Shaping a minibinder against a DUF2802 protein

The starting design is a helical minibinder of 70 residues, and it has no reliably predicted position on its target, a DUF2802 domain-containing protein from Gammaproteobacteria.

Target sequence: MTLFVQQYISELFSALALILSAAANWRSARTNRESKAVKKNTRRMDMLIEIERKNSVVGKLTLVTAQKILLLQQHDSLVPSPSKEIERLSGNLEMLQHFRENAQGESHIAESACEGDSVELHLKALTDIRRLRVSMEADVEKEIATYNELLEKVRTLNV

Starting binder: MRRRRRELRRFNRSVEKLLSMLRRQGFDEAARRVEELRSSAKDPAEAVVRASLISYRAYKSWSRKRARRD

This is the structural model for those sequences.
Amino acid sequence: MTLFVQQYISELFSALALILSAAANWRSARTNRESKAVKKNTRRMDMLIEIERKNSVVGKLTLVTAQKILLLQQHDSLVPSPSKEIERLSGNLEMLQHFRENAQGESHIAESACEGDSVELHLKALTDIRRLRVSMEADVEKEIATYNELLEKVRTLNV
Amino acid sequence: MRRRRRELRRFNRSVEKLLSMLRRQGFDEAARRVEELRSSAKDPAEAVVRASLISYRAYKSWSRKRARRD
């Protein structure tokens, strides 16, 4: 009862300790793996949001540009040379249409860069898309303002 | 590896569309800069977005220049 029982109990305790240690290691690895997945999905979502914001701005700029062309076609006295202004805006509209056509290629490559573990590639891609979006947003505001100026001229002419 | 090859194909298609647009509009300097990016690109995602920035600035410069001629 003495030595053999104590050895048996000691071996059981050692086996339980190993099992508990293995279980603790397994839970820690699982928790770490889940945390990495959440961080990766967060980076992916940030990139997708910026891409959608940029594409939305391209859409807004396209719409305003098209509306200005239509207004100039309906009222040929709003600017000194309406045919030249329509040609300029049509060139702008064509550039914006190509931006929309290329959006899938840009989005796929930018998203793929974010699927890796490289934080550097993610930050570079995200920063560059934000720079493009901000530049386009400023142009949207300018184009809306100039469109409203044309609308005011139309009201004045109808007097 | 398969991902890398697919990324390169998407990059090349996107750049070719931008180059075609720039050349058709007469943006020769912008097209040359985009071609240099394609030749030296080590980061496809950054290269695509930088090519878009160059193209957008060329479009703005051209649009301003035409507005002034009036």

All structures and binding outcomes here are computational estimates, and none has been measured. Each round makes substitutions in the parent, the best binder so far, and is compared with it.

Round 1, Gln25Met/Arg66Glu, ranks about level with the parent. Removing an amide from helix 1 and reversing a charge in helix 3 leaves the binder's placement uncertain, so there are no dependable contacts to interpret. The parent stays.

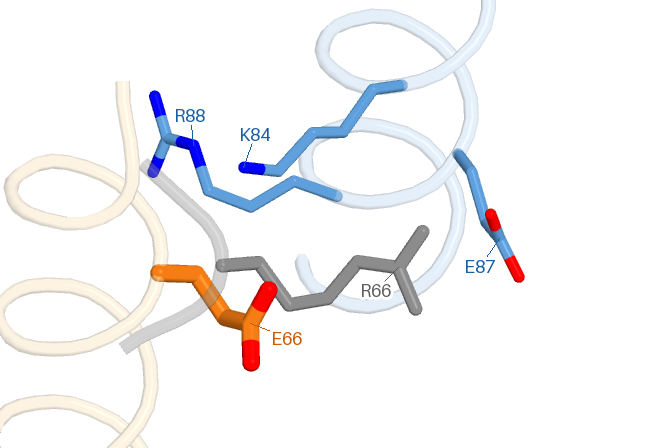
Arg66Glu with target Lys84, Glu87 and Arg88, the old side chain in gray, the new in orange and target residues in blue. Here and below, any dashes link polar atoms that lie close in one sampled model; the discussion ignores those that don't recur across predictions.

Round 2, Met21Asn, also leaves the ranking essentially unchanged. With a shorter, polar side chain in helix 1, the binder still finds no settled pose, and the substitution is dropped.

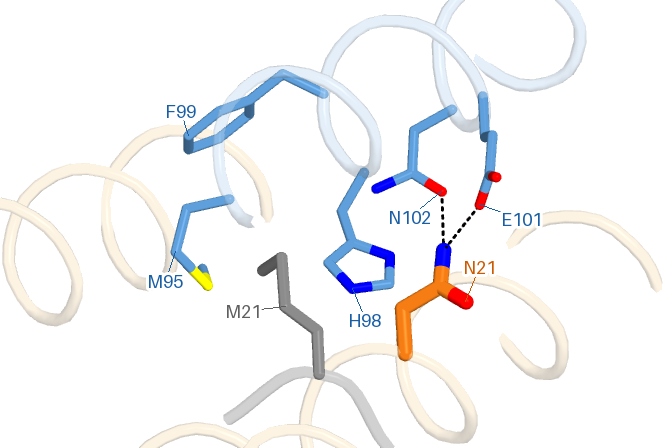
Met21Asn with target Met95, His98 and Phe99.

In round 3, Glu46Tyr/Ser63Gly ranks far higher and becomes the parent. A credible pose now appears. In helix 3, Tyr46 lies against target Leu121, Lys124 and Ala125, while Gly63 makes no lasting contact. An aromatic ring plausibly suits these aliphatic surfaces better than a carboxylate, though neither substitution is tested alone.

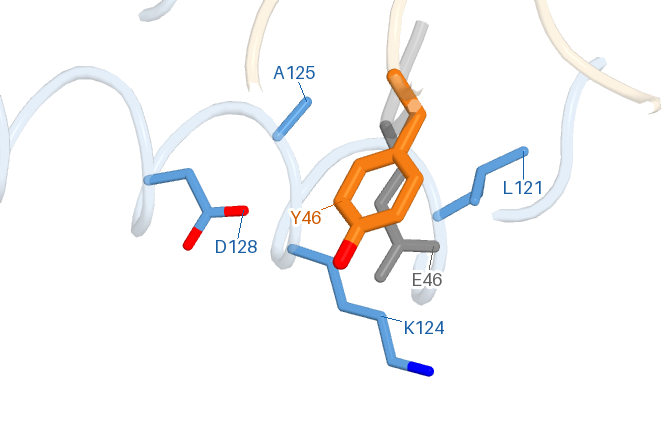
Glu46Tyr with target Leu121, Lys124 and Ala125.

Round 4, Glu7Ala/Leu18Met/Arg24Tyr/Ala45Phe, scores below the parent and is discarded. Phe45 reaches beyond target Ile109 to Met47, Ile51, Ala110, Ala125 and Ile129, but helix 1 gives up a good deal. Position 7 trades its hydrogen bond to target Ser112 for contact with Ile109, position 18 leaves target Met95 and His98, and position 24 loses its salt bridge to target Glu94. These losses may outweigh the added packing.

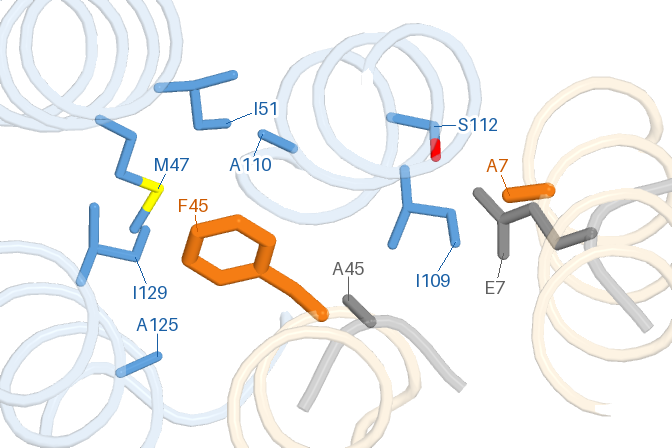
Ala45Phe and Glu7Ala with target Met47, Ile51, Ile109 and Ser112.

Round 5 tries Ala45Leu alone, which ranks better and is kept. Alanine touches only target Ile109, whereas leucine also meets Met47, Glu106 and Ala110. Covering more of this largely hydrophobic patch is the likely benefit.

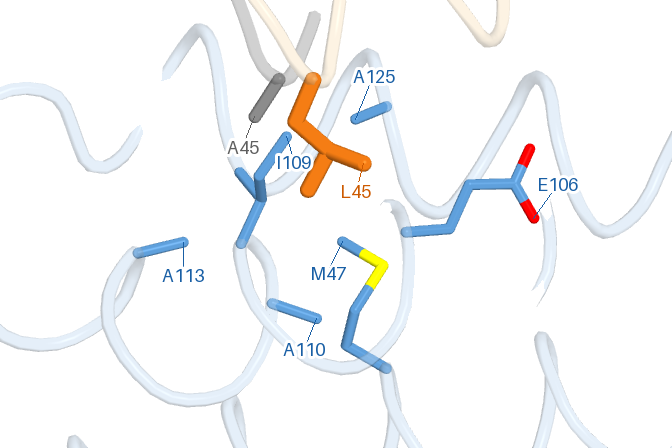
Ala45Leu with target Met47, Glu106, Ile109 and Ala110.

With Ala67Arg, round 6 scores above the parent and replaces it. Neither side chain, near the end of helix 3, holds a steady contact with the target. Neighboring Arg66 gains a salt bridge to target Glu87, so the effect may be indirect.

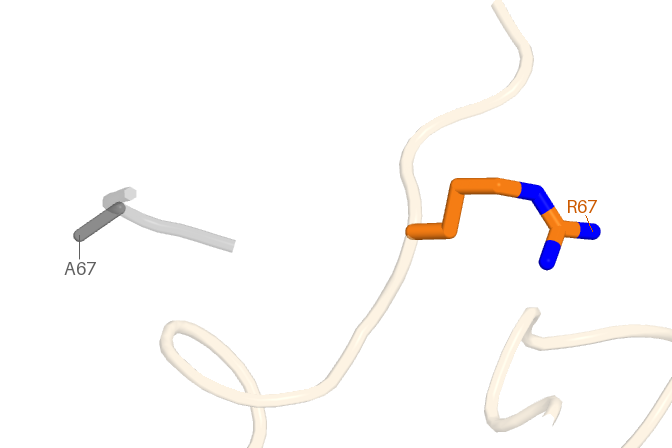
Ala67Arg, with the old binder laid onto the new pose and no target residue near enough to draw.

Round 7, Tyr59Phe, ranks lower and is not kept. Both rings rest on target Gly91 and Met95 from helix 3, so local contacts do not explain the cost of removing the hydroxyl. Farther off, binder Phe11 leaves target Ile109, and binder Arg3 pairs with target Glu115.

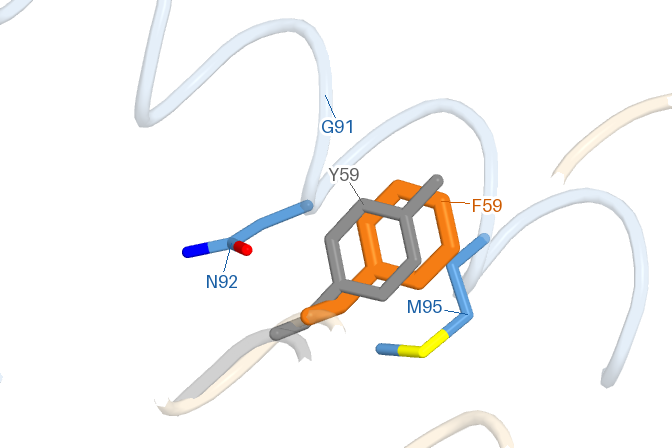
Tyr59Phe with target Gly91, Asn92 and Met95.

At the same position, round 8's Tyr59Ile ranks far lower, and tyrosine stays. Isoleucine keeps target Met95 but exchanges Gly91 for Asn92, and binder Lys60 loses its salt bridge to target Asp139. Glycine leaves a helix backbone exposed, and a flat ring probably covers that surface better than a branched side chain.

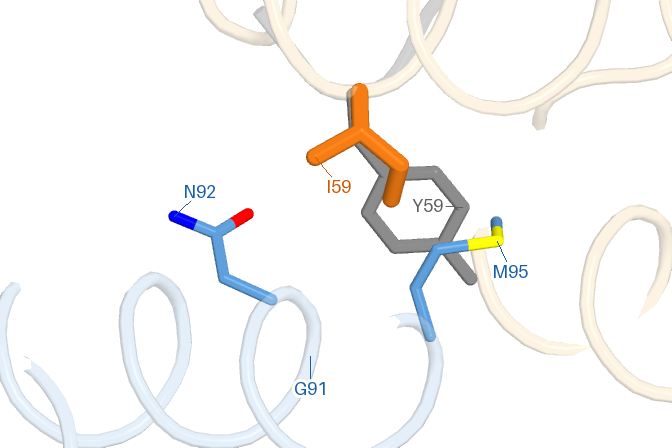
Tyr59Ile with target Gly91, Asn92 and Met95.

Round 9, Leu18Thr/Met21Gln/Lys60Thr/Arg66His, scores far below the parent and is rejected. Thr18 no longer packs against target His98, and Gln21 gains hydrogen bonds to His98 and the Glu94 backbone while losing Met95. Thr60 and His66 give up the salt bridges to target Asp139 and Glu87. The combined loss of packing and charge pairing is a reasonable explanation, but the blame cannot be divided.

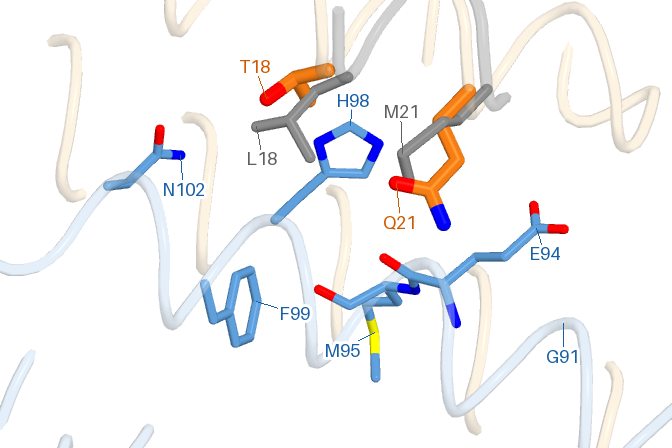
Met21Gln and Leu18Thr with target Glu94, Met95, His98 and Asn102.

Round 10, Glu7Lys/Tyr46Leu/Ser52Val/Tyr56Trp, ranks far worse and is also set aside. The parent's Tyr56, in helix 3, nestles among target Leu61, Met95, Phe99, Leu132, Ser135 and Met136 and hydrogen-bonds to Asp139. Tryptophan loses Met95 and bonds to Ser135 instead. Leu46 loses target Leu121, Lys7 shifts from Ile109 to His108, and Val52 adds Leu132. The tyrosines may simply fit their sites better, although neither change is isolated.

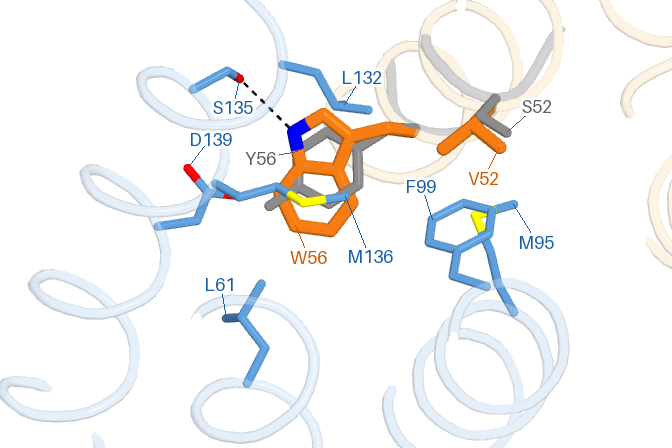
Tyr56Trp and Ser52Val with target Leu61, Met95, Phe99, Leu132 and Asp139.

In round 11, Phe11Tyr/Leu18His ranks worse, so the parent stands. His18 adds hydrogen bonds to target His98 and Asn102, but Tyr11 only grazes Ile109, where phenylalanine packs against both Gly105 and Ile109. Binder Ser14 and Lys17 also lose hold of target His98. The new bonds apparently do not make up for these changes along helix 1.

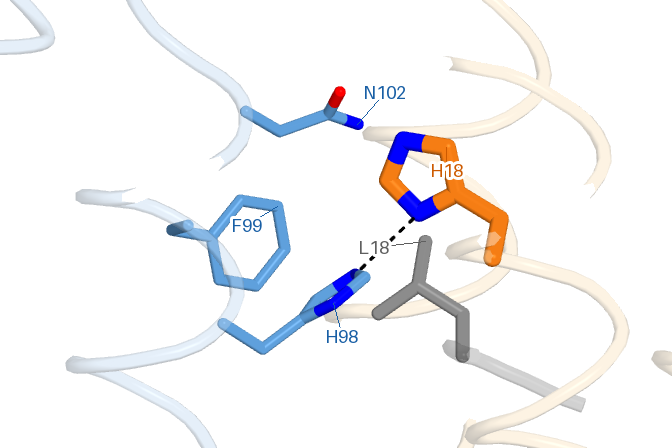
Leu18His with target His98, Phe99 and Asn102.

Leu53Phe, in round 12, scores far below the parent and is dropped. From helix 3, leucine fits against target Asp128, Arg131 and Leu132. Phenylalanine loses Asp128, and distant contacts go too, including binder Trp62 on target Glu87. The larger ring may be too bulky to let the helix lie properly.

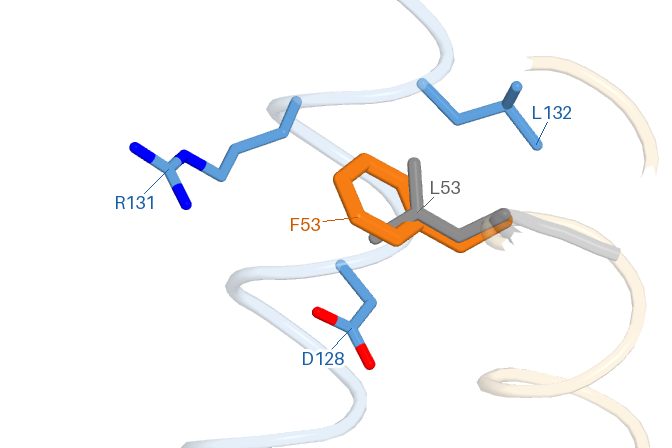
Leu53Phe with target Asp128, Arg131 and Leu132.

Round 13, Ser52Glu/Ser55Thr/Tyr59Phe/Arg66Val, ranks higher, and the whole set is carried forward. Glu52 keeps target Phe99 and adds a salt bridge to Lys54 and a hydrogen bond to Asn102, despite the like charge of nearby Glu106. Thr55, with an extra methyl group, packs against target Met95 and Phe99, where serine only brushes Met95. Val66 trades its salt bridge for packing on target Lys84 and Glu87, while binder Arg67 now pairs with target Glu85. Phe59 keeps tyrosine's contacts. Since Tyr59Phe ranks lower alone, the other substitutions probably offset it or change its setting.

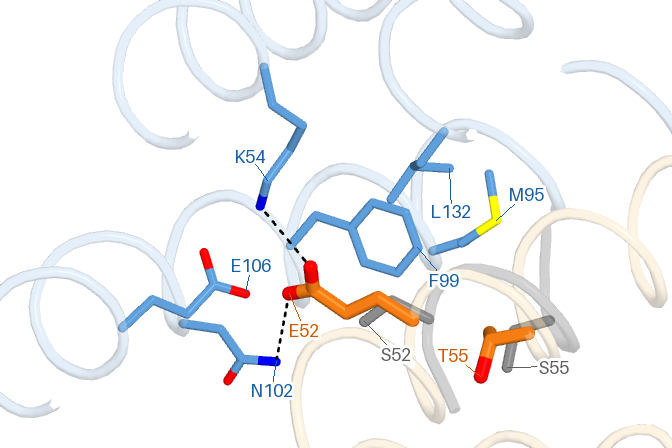
Ser52Glu and Ser55Thr with target Lys54, Met95, Phe99, Asn102 and Glu106.

Round 14, Met21Leu, scores about the same as the parent, which stays. Leucine covers target Glu94, Met95 and His98 just as methionine does, suggesting that either hydrophobic side chain serves here.

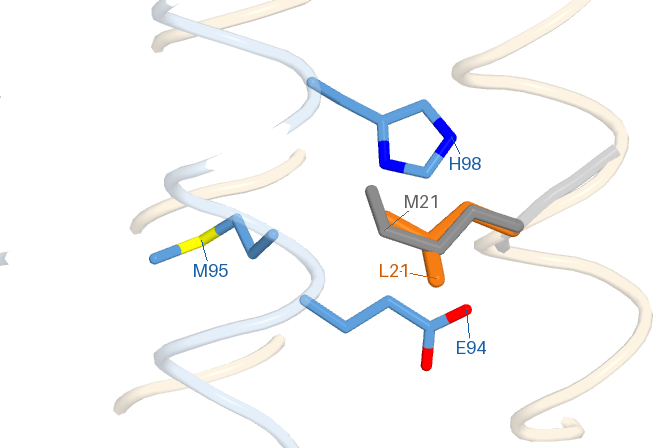
Met21Leu with target Glu94, Met95 and His98.

Ser14Arg makes little difference to the ranking in round 15 and is not adopted. Serine's hydrogen bond to target Asn102 gives way to arginine lying along Glu101 and Asn102, apparently an even exchange.

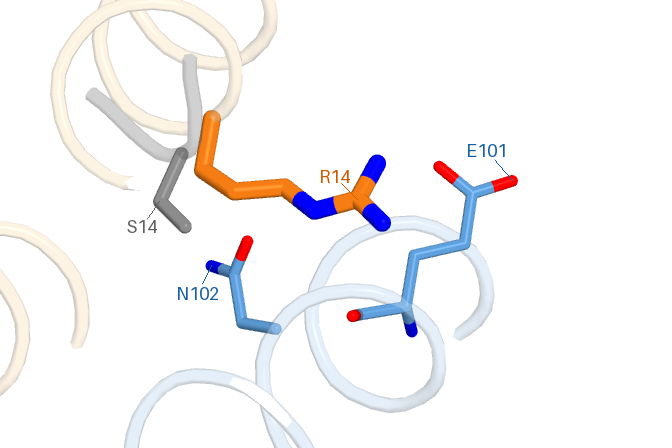
Ser14Arg with target Glu101 and Asn102.

Round 16, Arg10Leu/Lys17Ser/Leu18Ser/Glu52Phe, ranks roughly alongside the parent and does not displace it. Leu10 keeps target His108 and adds Gly105. Both serines hydrogen-bond to target His98, at the expense of Lys17's salt bridge to Glu101 and Leu18's packing on Phe99. Phe52 gives up the Lys54 salt bridge but spreads over target His98, Phe99, Asn102 and Glu106. Gains and losses seem to balance.

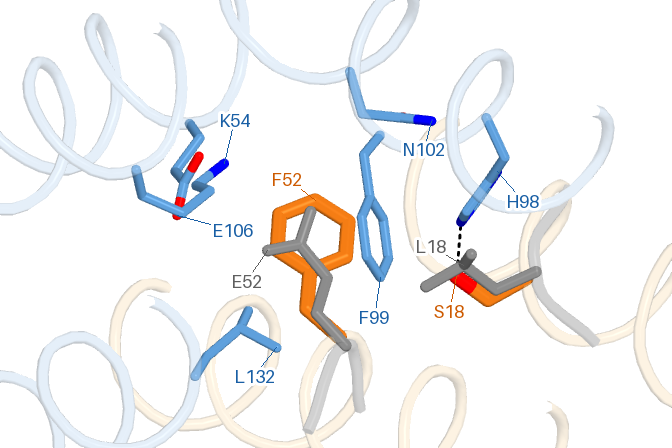
Glu52Phe and Leu18Ser with target Lys54, His98, Phe99 and Asn102.

The best design overall comes from round 13. It carries Ala45Leu/Glu46Tyr/Ser52Glu/Ser55Thr/Tyr59Phe/Ser63Gly/Arg66Val/Ala67Arg, ranks far above the start and has a confidently predicted interface.

Final binder: MRRRRRELRRFNRSVEKLLSMLRRQGFDEAARRVEELRSSAKDPLYAVVRAELITYRAFKSWGRKVRRRD

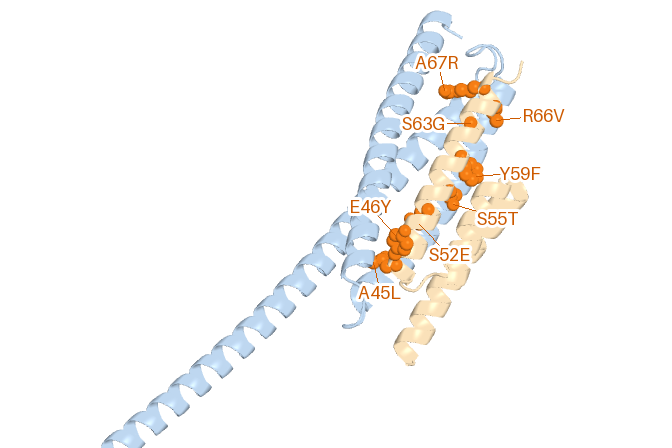
The whole final complex, with the target pale blue, the binder pale orange and side chains that differ from the start as orange spheres.

For this target, the predictions favor a binder whose helix 3 carries most of the interface with well-fitted side chains. The clearest preferences are leucine over alanine at 45, against target Met47, Ile109 and Ala110; leucine over phenylalanine at 53, against target Asp128 and Leu132; and an aromatic ring at 59, over target Gly91 and Met95. Arginine at 67 is also favored and ends up paired with target Glu85.

With less direct evidence, the models support Tyr46 against target Leu121, Tyr56 among the target's hydrophobic residues with its hydroxyl toward Asp139, Thr55 against target Met95 and Phe99, and Lys60 paired with target Asp139. Position 52 accepts glutamate or, alongside other changes, phenylalanine. Helix 1 adds support around target Glu94 to Asn102 and tolerates methionine or leucine at 21 and serine or arginine at 14. The predictions argue against extra bulk at 53, isoleucine at 59, and giving up several packing contacts and salt bridges together.